User: The target is the anti-sigma factor antagonist from Streptomyces.

Target sequence: MCVASVARVAIRPRTYGGRTGEEEPRVQEPQDSEDGSERITVDAQGSVTVVRPYGEMDIVRAPAFRQALHDALTTEPRPTSVVVDLHHLAFCDSSGLNALLTARILAAEAGQDLRLAGPRRQFLRLLEMTGASDLFPIDQAPPF

Starting minibinder: SEEELAKEFQEFAAEIFKFVYDNPEHRKLFMKHLGMTAKELAIFYNASKSGDPEERQIAKIFLGKNAKAVKDFFEEVLRLEAQ

A model of the two together, with the target as the first chain:
């Protein structure tokens, strides 16, 4: 029996009970304590803007992060580069990664450079696990 | 083939993560085979059931990238359940 057939048997709904396709409540992710700052700062010098999220990025904070990235890319005069300084970001989930992936598309459409700086181990592992390591230029530190 | 497995796992990503997450023994085995923490598993489980298709794609890519380990997980589950 090949593994594809095995996986289909193991995951078929005879044991599921629930319906797929509806939005289900998210499970609470196990939490690690880190620096308690919940802010996102945005600083511009010349043609470069640096966006700095602090603390943990989750589904509650991801909309603000998405908006900060969007504003950094679109506020006139538009920067040639936006750098996301991840040094202070202790945790990032898929909603935070999704915000960055969306910003990458927006930047590419406008001919802007979107870079990451100083990602911590948790974020680097998230990029590796999702195959996204090659999607972002990664610098050691922000330019400022 | 490994390519066909990856496509299959991606196609059924939500079903696979539900199969894994709803059973504590499956969670333990999956984490072992994938070399991941409980917090990491929760990230991909939540992504797999997101209302946002771009976020669901994150979970699909993960399974495709790790198709060999996912295969090994399923093989062990079936072996243990055959006892």
């Amino acid at each position: 029996m090949c593994v594809a057939s095995v996986a289909r048997v193991a995951i078929r709904p005879r044991t599921y009970g629930g319906r797929t396709g509806e939005e289900e409540p998210r499970v609470q992710e196990p939490q690690d304590s880190e620096d308690g700052s919940e802010r996102i700062t945005v600083d511009a010098q010349g043609s470069v803007t640096v966006v700095r999220p602090y603390g943990e990025m989750d589904i509650v904070r991801a909309p603000a992060f998405r908006q900060a990235l969007h504003d950094a890319l679109t506020t006139e005069p538009r920067p040639t580069s936006v750098v996301v300084d991840l040094h202070h970001l202790a945790f990032c989930d898929s909603s935070g990664l999704n915000a960055l992936l969306t910003a990458r598309i927006l930047a590419a459409e406008a001919g802007q450079d979107l870079r990451l700086a100083g990602p911590r181990r948790q974020f680097l592992r998230l990029l590796e696990m999702t195959g996204a390591s090659d999607l972002f230029p990664i610098d050691q530190a922000p330019p400022f | 083939s490994e390519e066909e497995l990856a496509k299959e796992f991606q196609e059924f990503a939500a079903e696979i993560f539900k199969f894994v997450y709803d059973n504590p023994e499956h969670r333990k085995l999956f984490m072992k085979h994938l070399g991941m923490t409980a917090k990491e598993l929760a990230i991909f489980y939540n992504a797999s059931k997101s209302g946002d298709p771009e976020e669901r794609q994150i979970a699909k890519i993960f399974l495709g990238k790790n198709a060999k380990a996912v295969k090994d997980f399923f093989e062990e589950v079936l072996r243990l359940e055959a006892q």

The structures, and every verdict on whether binding rises, falls or holds, are computed rather than measured.

Which way does affinity move with the binder mutations L5F and K49R?

Expert: Upward, by prediction, so both enter the parent, the best design so far. In the binder's first helix, Leu5 touches the target's Val3 and Ala4, while Phe5 touches only Val3. In helix 3, Arg49 keeps Lys49's contact with target Glu24 but loses its hydrogen bond to the Pro25 backbone. Binder Phe74 also trades target Ala7 for Val6. These contacts don't explain the gain.

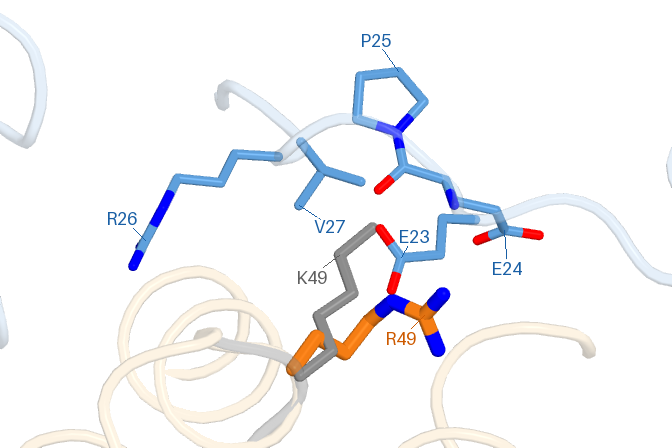
K49R near target Glu24 and Pro25, with the old side chain gray, the new one orange and target residues blue. Dashes in these pictures mark polar contacts in a single prediction; only those that persist from model to model count as bonds in the text.

User: Will G35L with I58V let the binder engage the target more strongly?

Expert: No, far less strongly, the prediction says, and no reliable pose emerges. The binder's loop residue Gly35 hydrogen-bonds to target Arg125 through its backbone. Ile58, in helix 4, rests against target Ser94, Asn98 and Thr130. A smaller valine may underfill that site, though either mutation could be responsible.

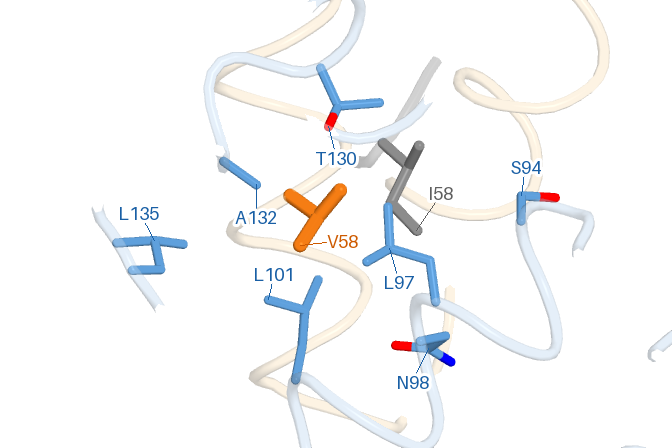
I58V laid onto the parent's pose, near target Ser94, Asn98 and Thr130.

User: True or false: F12W with E55L would cost some binding.

Expert: True. The predicted loss is large, with no dependable placement. Binder Phe12 only grazes target Ile11, but Glu55 forms a salt bridge with target Arg26 and hydrogen bonds with Ser94 and the Ser95 backbone. Leucine's side chain can make none of these, a plausible cause, although tryptophan's bulk may also matter.

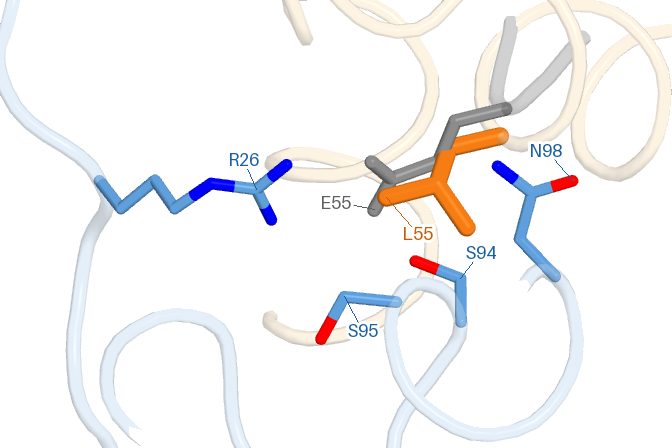
E55L overlaid on the parent's pose, beside target Arg26, Ser94 and Ser95.

User: Do E40D and E54R leave affinity intact?

Expert: No, predicted affinity drops sharply and the pose is uncertain. Binder Glu40, in helix 3, lies against target Met129 and pairs with Arg125. Aspartate keeps the charge on a shorter arm. Binder Glu54 just brushes target Asn98, and arginine there reverses the charge. This round cannot separate the effects.

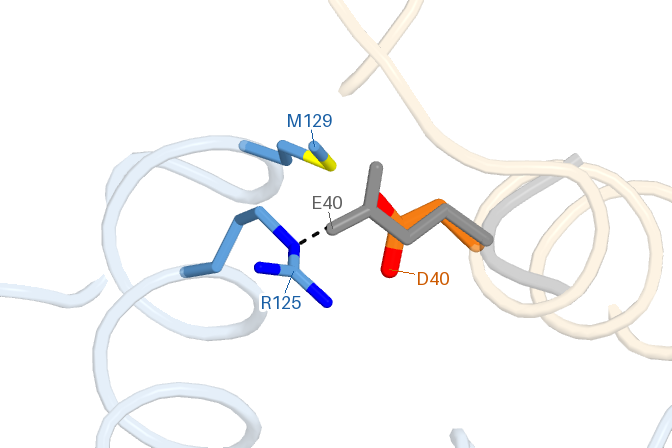
E40D with target Arg125 and Met129.

User: True or false: compared with the parent, I43V with D52N changes binding very little.

Expert: False; modelled binding deteriorates badly, leaving no credible pose. Binder Ile43 sits against target Phe91, Asp93 and Ser94, and Asp52, in a loop, hydrogen-bonds to target Asn98. Removing a methyl group and a charge looks mild, but may loosen the packing or weaken that bond.

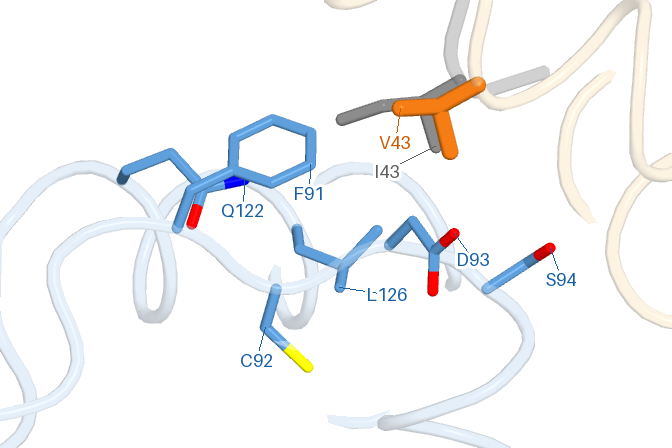
I43V near target Phe91, Asp93 and Ser94.

User: I'm thinking about A47K with K65P. Worth it?

Expert: Probably not; binding is predicted to fall steeply, with no trustworthy pose. Binder Ala47 lightly touches target Arg26 and Ser94, and Lys65 meets target Gly131. Lysine at 47 would put positive charge near an arginine, while proline at 65 could disrupt helix 4.

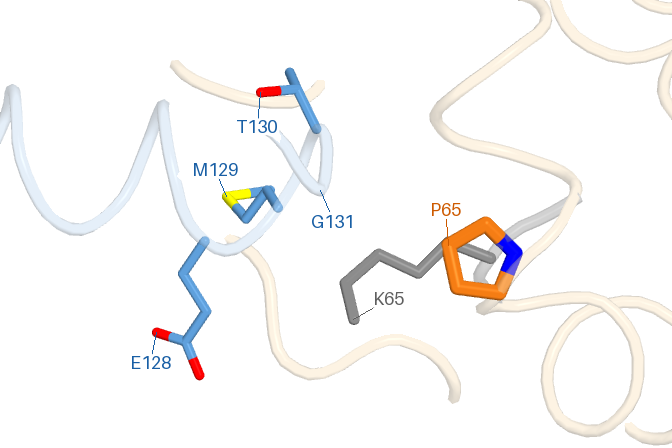
K65P placed on the parent's pose, near target Met129, Thr130 and Gly131.

User: Where does affinity go with D22M and E55Y?

Expert: Far downward in the prediction, without a settled pose. Binder Asp22 has no lasting target contact, so suspicion falls on losing Glu55. Tyrosine can hydrogen-bond, but it is bulky and, like leucine, lacks the charge to pair with target Arg26. Neither replacement is tested alone.

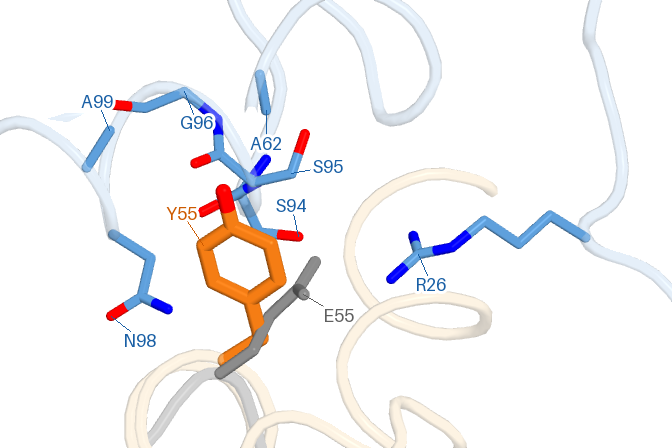
E55Y superimposed on the parent's pose, near target Arg26, Ser94 and Ser95.

User: Will F19V and I43M strengthen the binder's hold?

Expert: No, a much weaker hold is expected, and the pose is unresolved. Binder Phe19 covers target Ala10, Ile11 and Arg14, a helical surface that valine would cover less fully. Methionine at 43 stays hydrophobic but loses isoleucine's branched shape, which may matter against target Phe91.

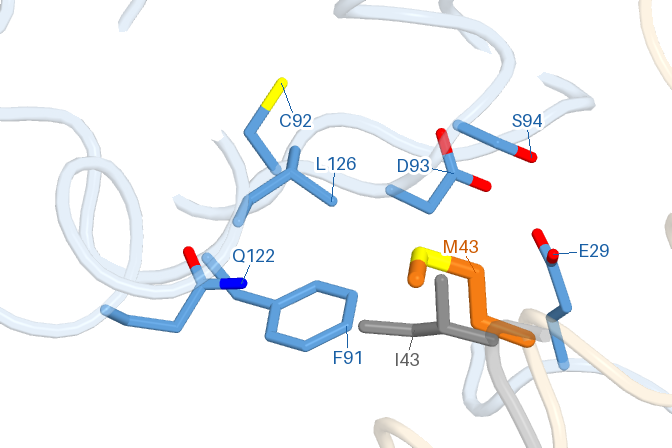
I43M near target Phe91, Asp93 and Ser94.

User: True or false: N46W with R49H would sacrifice binding.

Expert: True, much of it by prediction, and no convincing pose remains. Binder Asn46 leans on target Arg26 and hydrogen-bonds to the Val27 backbone, while Arg49 touches Glu24 on the same target loop. Tryptophan probably cannot reproduce that small amide's geometry, and histidine is shorter than arginine and mostly neutral.

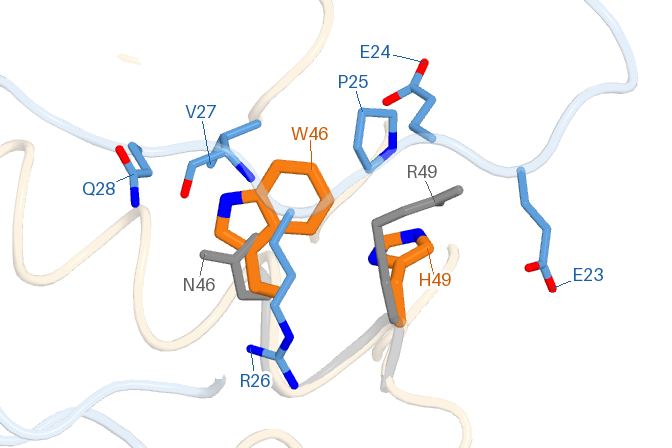
N46W and R49H laid onto the parent's pose, along target Glu23 to Gln28.

User: Does affinity survive E8A with A42E?

Expert: No, computed affinity plunges and the binder has no assured position. Binder Glu8 touches target Ala4 and forms a salt bridge with Arg8, which alanine cannot do. Binder Ala42 sits against target Glu29, so glutamate there would bring like charges together. Either could hurt.

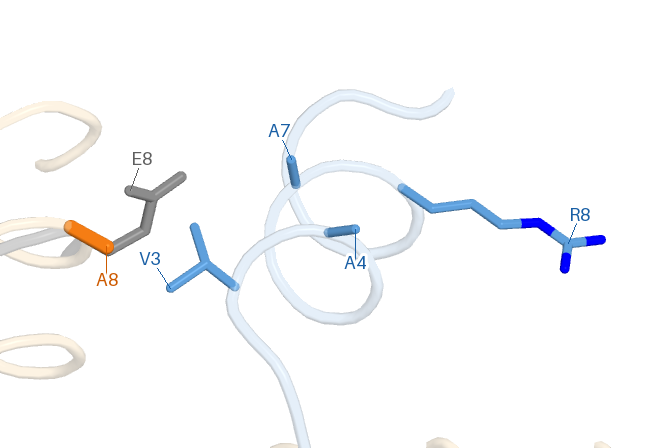
E8A near target Ala4 and Arg8.

User: True or false: I58M with I61T makes little difference to binding.

Expert: False; predicted binding improves, and both join the parent. Binder Met58 keeps isoleucine's contacts with target Ser94, Asn98 and Thr130 and also reaches Leu97. Thr61, like Ile61, only skims target Thr130. Binder Glu55 gains contact with target Asn98, and Phe74 regains Ala7. A long, flexible side chain may fill the site at 58 better, consistent with valine's poor round, but Thr61 could contribute too.

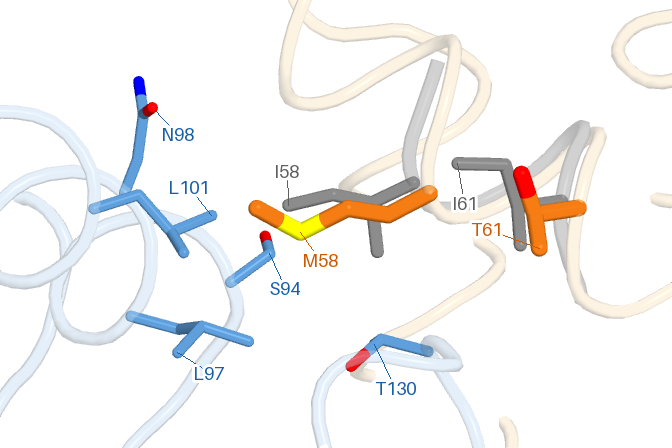
I58M and I61T near target Ser94, Leu97, Asn98 and Thr130.

User: Would E15K with A42I be worthwhile?

Expert: Probably not; a large fall in binding is predicted. Binder Glu15 touches target Ile11 and Ala42 touches Glu29, but neither replacement keeps a stable contact. Binder Phe9 and Leu78 also lose target Ala7 and Val6. Both larger residues tried at 42 fare badly, so space may be tight there, though each comes with another mutation.

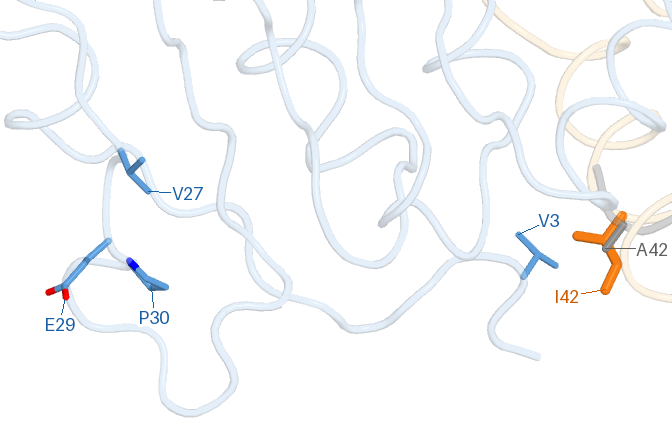
A42I with target Val3, Val27, Glu29 and Pro30.

User: Which direction does affinity take with Y21I and K65L?

Expert: Steeply downward, as modelled, and the binder shifts. Binder Tyr21 rests on target Val27, a contact isoleucine doesn't sustain. Leu65 meets target Ser94 and Leu97, whereas Lys65 meets Gly131. Binder Phe9 loses target Ala7, and Phe74 loses Val6 and Ala10. The new contacts apparently don't compensate for the disturbed hold on that target helix.

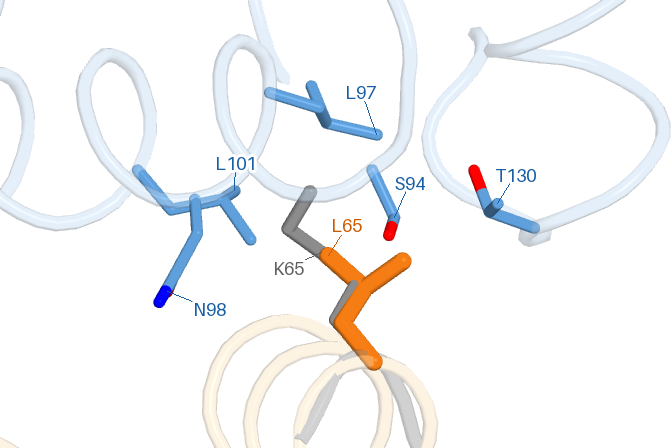
K65L near target Ser94 and Leu97, with the old binder laid onto the new pose.

User: Will G35Q and E54V make the binder engage more strongly?

Expert: Yes, according to the prediction, and both are carried forward. Binder Gln35 keeps glycine's hydrogen bond to target Arg125, which uses the binder's backbone and needs no particular side chain. Val54 settles against target Asn98, which Glu54 only brushes. That closer fit may explain the gain, though neither mutation is isolated.

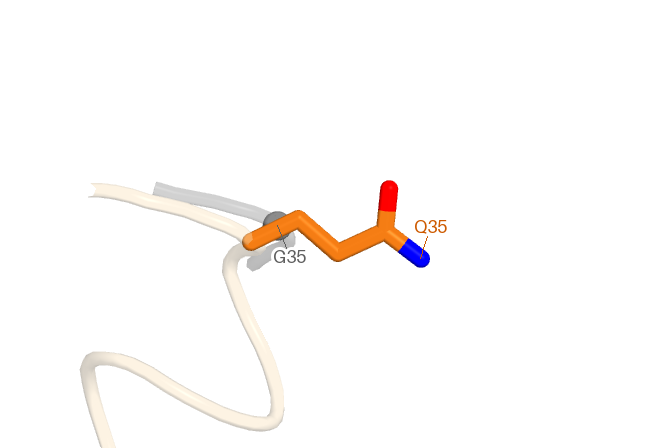
G35Q, with no target residue close enough to draw.

User: True or false: E40Y with F62R would give up some binding.

Expert: True; the computed loss is severe, with no firm pose. Binder Glu40 and Phe62 both lie against target Met129. Tyrosine cannot keep the salt bridge to target Arg125, and arginine puts a charge where an aromatic ring meets a hydrophobic side chain. Both seem poorly suited to this patch.

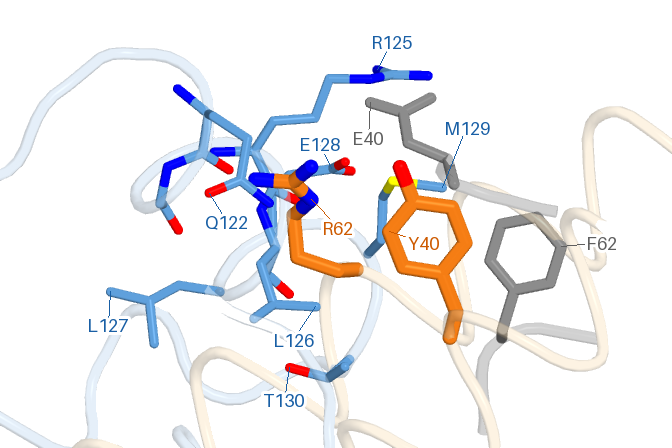
E40Y and F62R overlaid on the parent's pose, near target Arg125 and Met129.

User: Is affinity preserved with E11Q and Q35E?

Expert: Yes, predicted affinity is about the same, so the parent stays. Binder position 11 has no persistent target contact either way, and Glu35 keeps the backbone hydrogen bond to target Arg125. Some contacts elsewhere disappear, including binder Lys39's salt bridge to target Glu56, at no evident net cost.

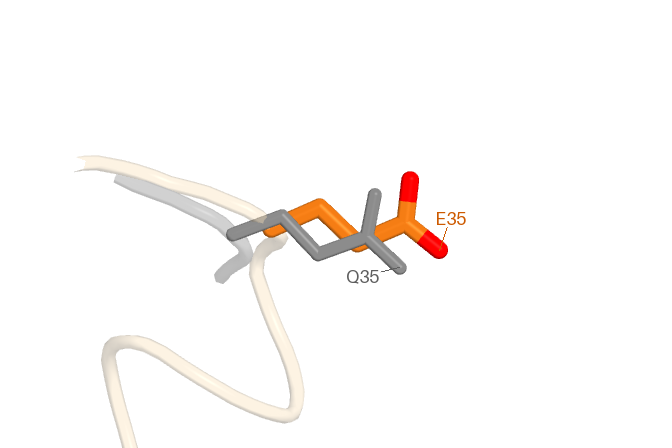
Q35E, with no target residue near enough to show.

User: True or false: A47P with K71F hardly alters binding.

Expert: False; predicted binding worsens greatly, and the pose is in doubt. Binder Ala47 grazes target Ser94, and Lys71 lies against target Val3. Phenylalanine might seem a reasonable partner for valine, but it could crowd the site, and proline could distort helix 3.

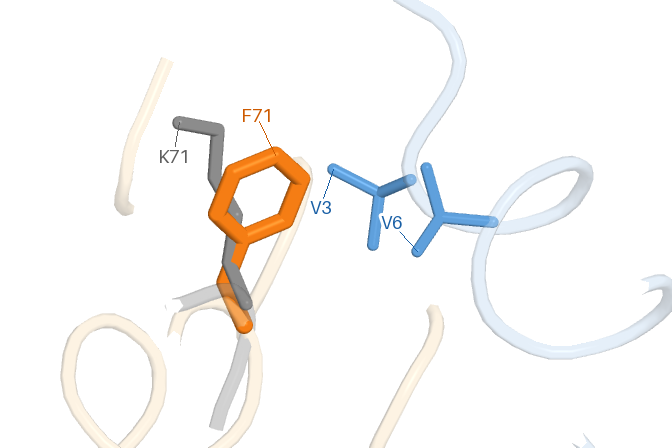
K71F beside target Val3 and Val6.

User: What about K39H with E40D? Worth trying?

Expert: Probably not; binding is expected to fall a long way. Binder Lys39 pairs with target Glu56 and touches Phe91. Histidine loses both, instead touching target Pro30 and hydrogen-bonding to its backbone. Asp40 keeps the Arg125 salt bridge and the Met129 contact but packs less against Arg125. Both rounds containing E40D do poorly, so length may matter even when the charge pairing survives.

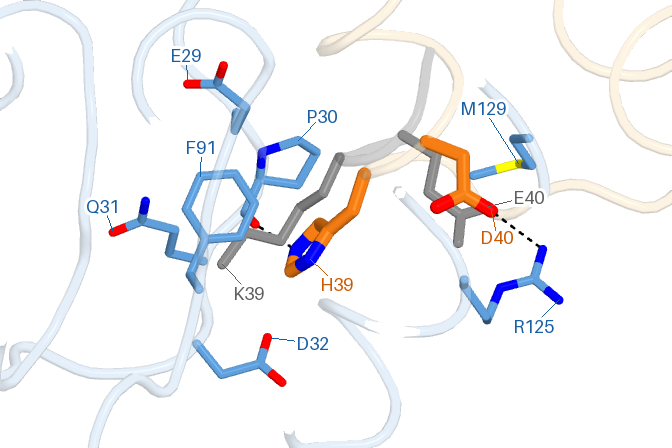
K39H and E40D near target Pro30, Phe91, Arg125 and Met129.

User: Which design comes out best, and what does this target want?

Expert: The best carries L5F, G35Q, K49R, E54V, I58M and I61T. It has a confidently modelled interface and is predicted to bind far better than the start.

Its sequence: SEEEFAKEFQEFAAEIFKFVYDNPEHRKLFMKHLQMTAKELAIFYNASRSGDPVERQMAKTFLGKNAKAVKDFFEEVLRLEAQ

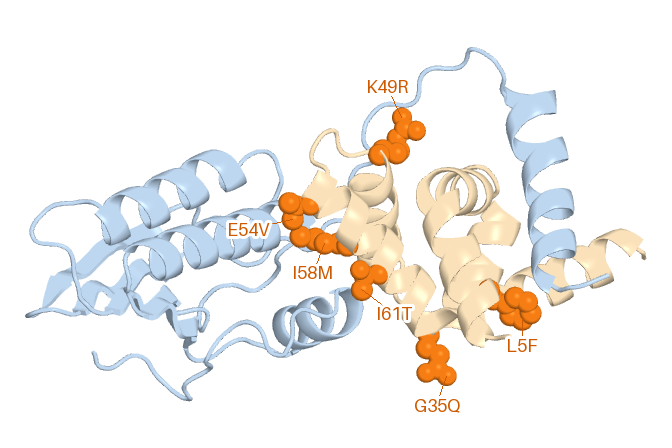
The final complex, target pale blue and binder pale orange, with side chains that differ from the start as orange spheres.

Because the mutations come in pairs, preferences at single positions are inferences. The predictions favor hydrophobic cover for the target helix from Val3 to Ile11, supplied by binder Phe5, Phe9, Ile16, Phe19, Phe74 and Leu78. They also favor Ile43 against target Phe91, Phe44 and Phe62 against Met129, a long, flexible Met58 reaching Leu97, and a compact Val54 against Asn98.

Around that packing, they favor acidic binder residues at 8 and 40, facing target Arg8 and Arg125, and lysine at 39 near Glu56. Binder Asn46, Asp52 and Glu55 supply hydrogen bonds to the target's Val27 backbone, Asn98 and Ser94, while Tyr21 and Arg49 hold the loop at Val27 and Glu24. Binder positions 11 and 35 tolerate either glutamine or glutamate.

The predictions argue against shortening binder side chains at 19, 40, 43 or 58, enlarging those at 42 or 46, replacing Glu55 with a hydrophobic residue, putting charge at 62, or introducing proline into the binding helices.